Biochemist: The target is the organic hydroperoxide resistance transcriptional regulator from Pseudomonadota.

Target sequence: MTANTNRPSVTDKEGELRIEEQVCFSLYSLSRAFTKQYSILLKKLGITYPQYLAMMVLWQGDGLSIQEMADHIELEQATATPLIQRLEKLGLVSRVRSTADERRVEVFLTSKGRALFKKARDIPRQMGCATDLSESNAKKLIKQTNKIKTFIKENN

Starting minibinder: MSRYSEESAREQIAELQAEGYSGTYALDEVLGDYLMEMQPGEEAAKEFRAILESAVAEYEEEQANQ

Predicted complex (target, then binder):
Amino acid sequence: MTANTNRPSVTDKEGELRIEEQVCFSLYSLSRAFTKQYSILLKKLGITYPQYLAMMVLWQGDGLSIQEMADHIELEQATATPLIQRLEKLGLVSRVRSTADERRVEVFLTSKGRALFKKARDIPRQMGCATDLSESNAKKLIKQTNKIKTFIKENN
Amino acid sequence: MSRYSEESAREQIAELQAEGYSGTYALDEVLGDYLMEMQPGEEAAKEFRAILESAVAEYEEEQANQ
């Protein structure tokens, strides 16, 4: 008698775990689906989704430090730096070292980066169409997900 | 086996370029995934970018020789 040939289910009626009922997995898989859809829509702009996020911050007001940009898109500064370097390579931004503090680097839009906004401003509408997510439901989803995220951050 | 190994990076770059993406866009797509998923430090990101640049150049050289 060497092997266990009987492999019963681990779940029972009281402790059933179903992957389709897990909110964390649902949000994780949705995030990947959104990112893939953005990649499709952003192809014509020649930028990726992370680059689009950084540009969104800058279109509202450039001249931000790397740390300030990292905070807006919820990245570590060490990760934001290479992202900004790629935007500079694409000619969309310029990094200017502060004369008052050589450790401070500020990010400005180029004329090409400013002009890219005209192509980008329709992306939210296109994303809404591609996901069948109404503006009203999008607002509800954003509010609910942000509430959960804030609670987690404040209590852990 | 890692998605961010040198071998995997070359395969992803080749696949994107075969689908018609430019080398610059293919590099940025793979690099962007790496940055967002792994949040590497600046030196690790620079090393991975160099691998991606090599992969783009290799694909383009192979196409020019056909």

Structural biologist: Every structure here, and every gain, loss or tie, is computed rather than measured.

Biochemist: Does L31Y+P40L+E42N reduce the binder's hold on the target?

Structural biologist: Yes, predicted binding falls, and the variant has no reliable pose. In the parent, Leu31 in helix 2 rests against target Arg86, the loop residue Pro40 forms a backbone hydrogen bond with target Thr79, and Glu42 in helix 3 meets target Thr81. With all three changed, none can be singled out.

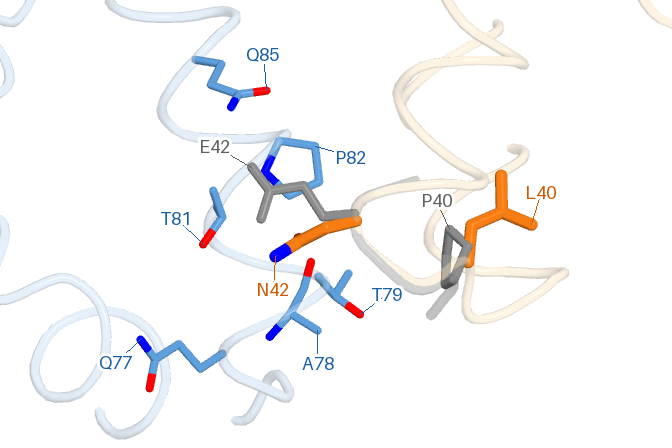
E42N and P40L laid onto the parent's pose near target Thr79, Thr81 and Pro82, with old side chains gray, new ones orange and target residues blue. Only one of the repeated predictions is pictured each time, with dashes for its possible hydrogen bonds; the description keeps to bonds found in a majority of the models.

Biochemist: Could Y21Q boost affinity?

Structural biologist: No, predicted binding stays level. Glutamine lies against target Lys43 just as tyrosine does, so this loop position seems not to need a ring.

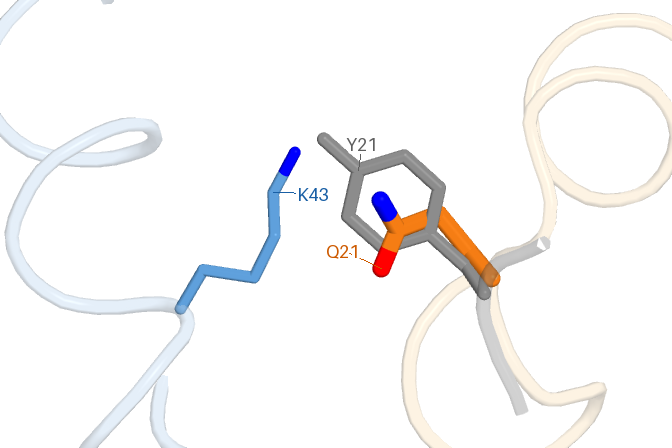
Y21Q beside target Lys43.

Biochemist: How does L31F compare with the parent?

Structural biologist: It outperforms the parent in predicted affinity and is carried forward. Phenylalanine keeps leucine's contact with target Arg86 and also reaches target Pro82, while binder Glu42 gains a hydrogen bond to target Thr81. The broad ring probably suits the nonpolar surfaces of the proline and the arginine's stem.

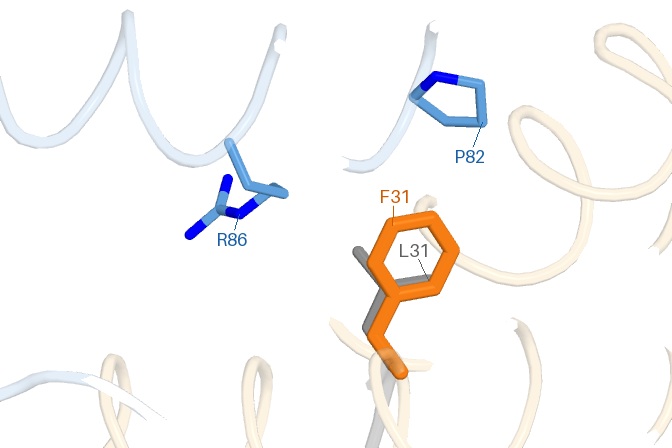
L31F with target Pro82 and Arg86.

Biochemist: Does E29Q weaken binding?

Structural biologist: No, modelled binding holds. This helix 2 residue trades a hydrogen bond to target Ser39 for packing against target Thr48. Its charge appears dispensable, but the parent keeps glutamate.

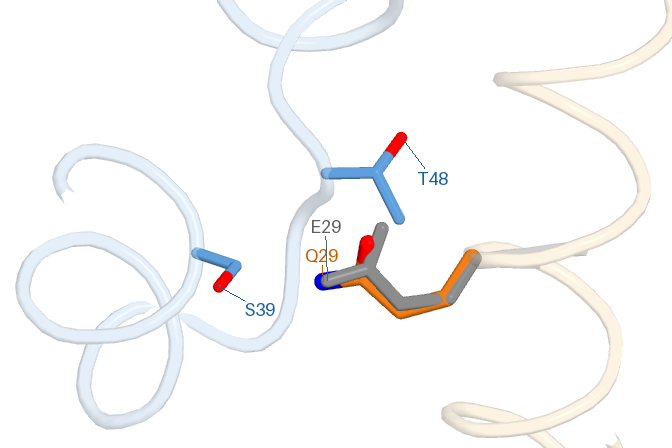
E29Q with target Ser39 and Thr48.

Biochemist: Could E42A strengthen it?

Structural biologist: No, predicted binding drops sharply, and no dependable pose remains. The parent's glutamate touches target Ala78 and Thr81 and hydrogen-bonds to the latter. Alanine presumably lacks the reach and the polar tip to replace it.

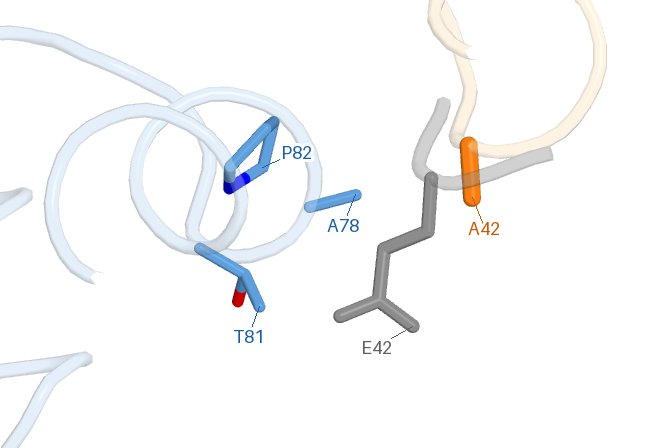
E42A near target Ala78, Thr81 and Pro82.

Biochemist: How does I13V measure up?

Structural biologist: It matches the parent closely in computed affinity. Neither side chain at this helix 1 position makes a lasting contact with the target, and isoleucine stays.

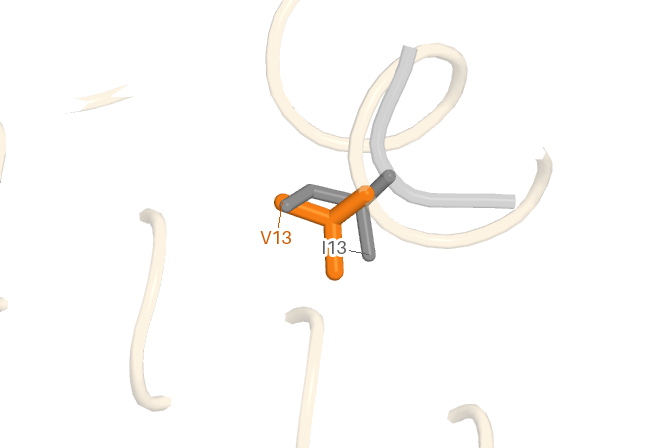
I13V, with no target residue close enough to draw.

Biochemist: Does E42Y reduce binding?

Structural biologist: No, binding is predicted to hold. Tyrosine gives up glutamate's contact with target Ala78 and hydrogen bond to Thr81, but lies against target Thr81 and Pro82 and hydrogen-bonds to Gln85. Binder Leu27 also meets target Arg86. Set beside alanine, this suggests that position 42 needs reach, and perhaps a polar tip, more than charge. The parent keeps glutamate.

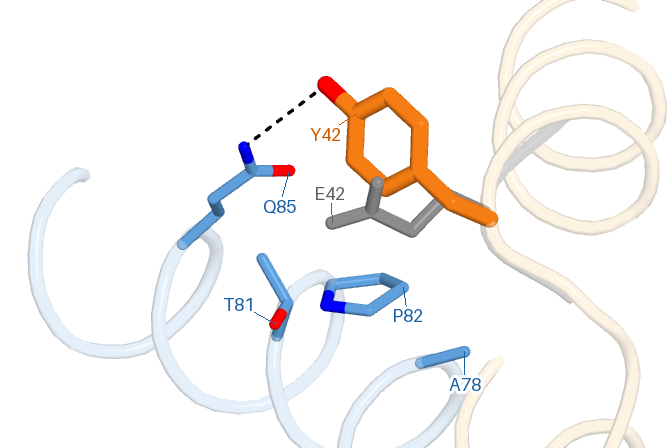
E42Y among target Ala78, Thr81, Pro82 and Gln85.

Biochemist: Could G41W boost affinity?

Structural biologist: No, the prediction is far weaker, with no trustworthy pose. The binder's loop glycine only grazes target Ala78. Tryptophan may be too bulky there, or the loop may need a backbone shape that glycine adopts most easily.

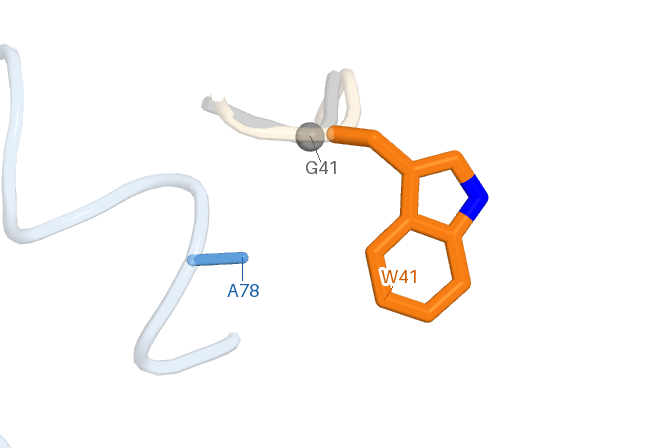
G41W laid onto the parent's pose beside target Ala78.

Biochemist: Where does E19S stand against the parent?

Structural biologist: About level in predicted affinity, so it is not adopted. Neither glutamate nor serine steadily engages the target from this spot in helix 1.

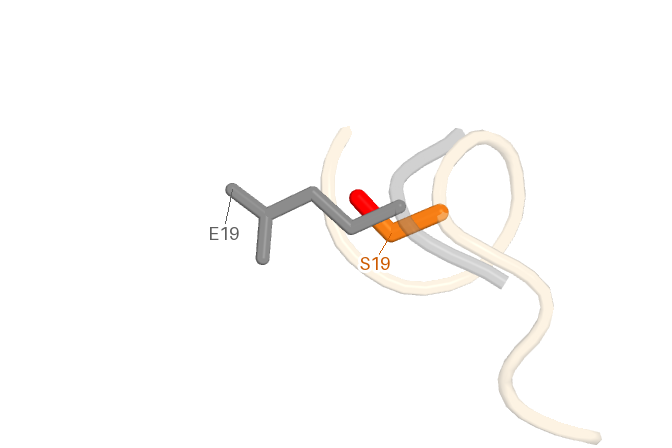
E19S, with no target residue close enough to draw.

Biochemist: Does D28E+L35K+A45G weaken binding?

Structural biologist: Yes, greatly in the prediction, which finds no convincing pose. In the parent's helix 2, Asp28 touches target Gln51 and forms a salt bridge with Arg86, while Leu35 nestles against target Thr79, Pro82 and Leu83. Binder Ala45 in helix 3 meets that same proline. Lysine could put a charge into a largely nonpolar patch and glycine could loosen its helix, but this round cannot separate the three substitutions.

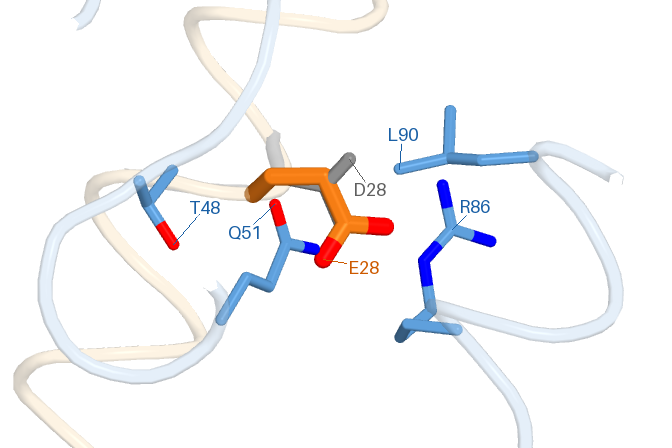
D28E laid onto the parent's pose near target Thr48, Gln51, Arg86 and Leu90.

Biochemist: Could R49E strengthen binding?

Structural biologist: Yes, the predicted gain is large, and this becomes the parent. Arginine in helix 3 hydrogen-bonds to target Gln85 but brings positive charge to an already positive patch. Glutamate instead forms salt bridges with target Arg86 and Lys89, which probably explains the gain. Binder Leu27 also settles against target Arg86, while binder Glu42 loses its hydrogen bond to target Thr81, so that bond looks expendable.

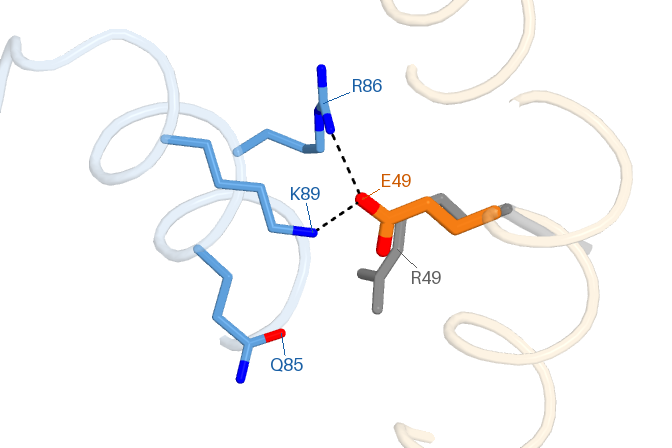
R49E with target Gln85, Arg86 and Lys89.

Biochemist: How does I13V compare on this parent?

Structural biologist: Again it is a close match in predicted affinity and is not kept. Both side chains still lack a steady target contact.

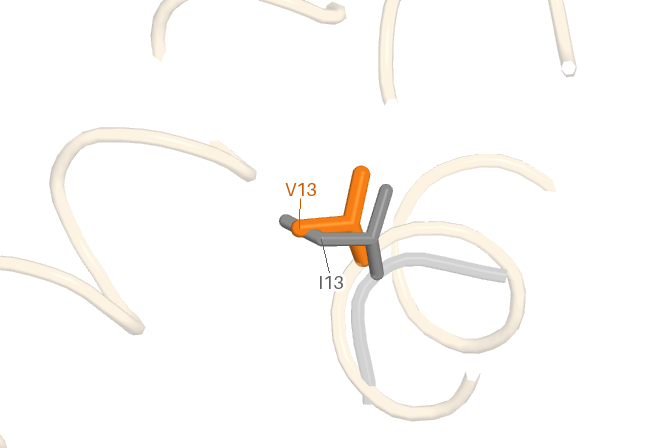
I13V, with no target residue near enough to show.

Biochemist: Does I13V+Y21I+E29Q reduce binding?

Structural biologist: No, predicted binding rises, and all three are carried forward. Val13 still has no stable contact, and Ile21 only brushes target Lys43, where tyrosine packs against it. Gln29 keeps glutamate's contact with target Thr48 but drops the hydrogen bond to Ser39. Binder Tyr25 leaves target Thr48 and gains a hydrogen bond to the backbone of target Ile47, which may help. I13V and E29Q are each neutral in earlier rounds, but Y21I never appears alone, so the credit belongs to the set.

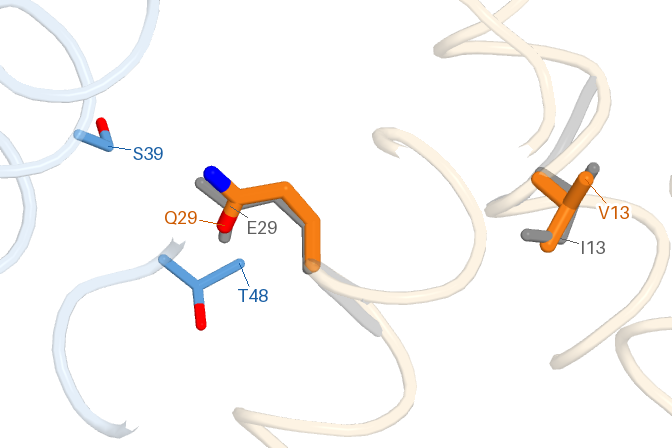
E29Q and I13V, with target Ser39 and Thr48.

Biochemist: Could D28E by itself boost affinity?

Structural biologist: No, it is expected to reduce binding. Glutamate keeps aspartate's hydrogen bond to target Gln51 and salt bridge with Arg86, but its packing moves from Gln51 to target Arg86 and Leu90. Binder Leu27 loses its contact with target Arg86, though binder Tyr25, Glu42 and Glu49 gain contacts. The contacts don't clearly explain the loss, but the shorter acid may simply fit better.

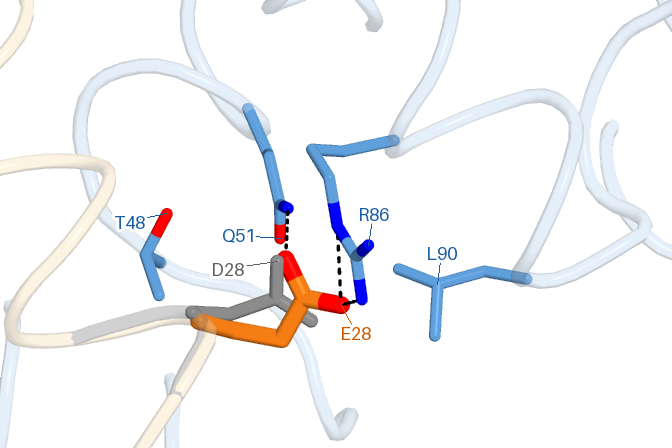
D28E among target Thr48, Gln51, Arg86 and Leu90.

Biochemist: How does E49A compare with the parent?

Structural biologist: It falls short in predicted affinity. Alanine loses the salt bridges to target Arg86 and Lys89 and makes no steady contact, although binder Tyr25 regains target Thr48. This suggests that glutamate contributes attraction of its own, beyond removing arginine's positive charge.

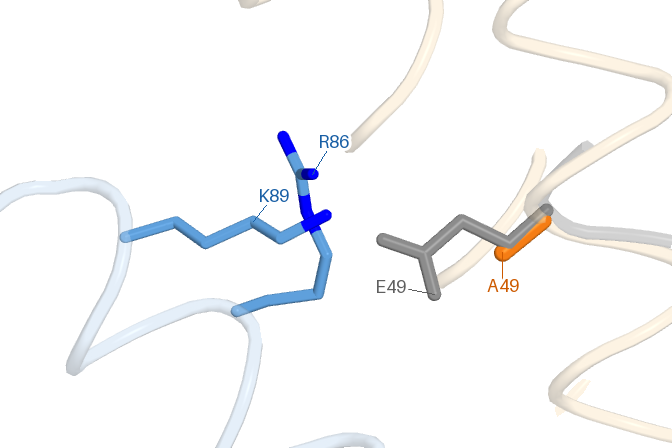
E49A near target Arg86 and Lys89.

Biochemist: Does T24E+M36Y+E42H weaken binding?

Structural biologist: Yes, modelled binding is far weaker. In helix 2, Thr24 only skims target Arg86 and Leu90, whereas Glu24 forms a salt bridge with the first and packs against the second. Tyr36 keeps methionine's contacts with target Pro50 and Leu75 and adds a hydrogen bond to the backbone of target Ile73. His42 meets target Thr81 as glutamate does, and binder Tyr25 regains target Thr48. These contacts don't account for the drop, and no single substitution can be blamed.

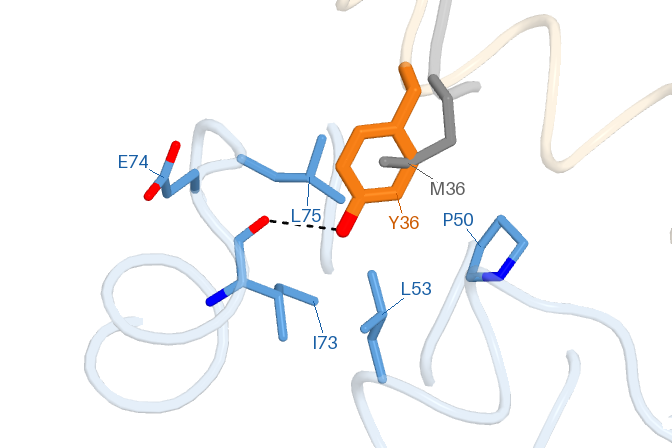
M36Y among target Pro50, Leu53, Ile73, Glu74 and Leu75.

Biochemist: Which design comes out best overall?

Structural biologist: The one carrying I13V+Y21I+E29Q+L31F+R49E. It is predicted to bind far better than the starting design, with a confidently modelled interface.

Its sequence: MSRYSEESAREQVAELQAEGISGTYALDQVFGDYLMEMQPGEEAAKEFEAILESAVAEYEEEQANQ

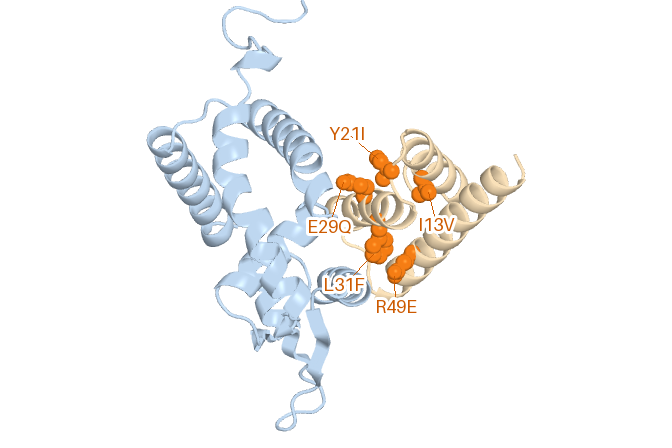
The final complex, with the target pale blue, the binder pale orange and side chains that differ from the start as orange spheres.

Biochemist: What does this target want from a binder?

Structural biologist: The predictions favor acidic side chains facing its positive patch. Binder Asp28 pairs with target Arg86, binder Glu49 with target Arg86 and Lys89, and binder Glu53 with target Lys89.

Alongside these, they favor nonpolar packing. Binder Phe31 spans target Pro82 and Arg86, with binder Ala45 on the proline and Leu27 on the arginine. Binder Leu35 meets target Thr79, Pro82 and Leu83, and binder Met36 meets target Pro50 and Leu75. Hydrogen bonds link binder Tyr25 to the backbone of target Ile47, and the backbone of binder Gln39 and Pro40 to target Thr79. Binder position 42 does well with a long, polar-tipped side chain, glutamate or tyrosine, against target Thr81.

Binder positions 13, 19, 21 and 29 tolerate the alternatives tried. The predictions argue against arginine or alanine at 49, the longer acid at 28, alanine at 42 and tryptophan in place of Gly41, and they caution that extra contacts alone need not make a better design.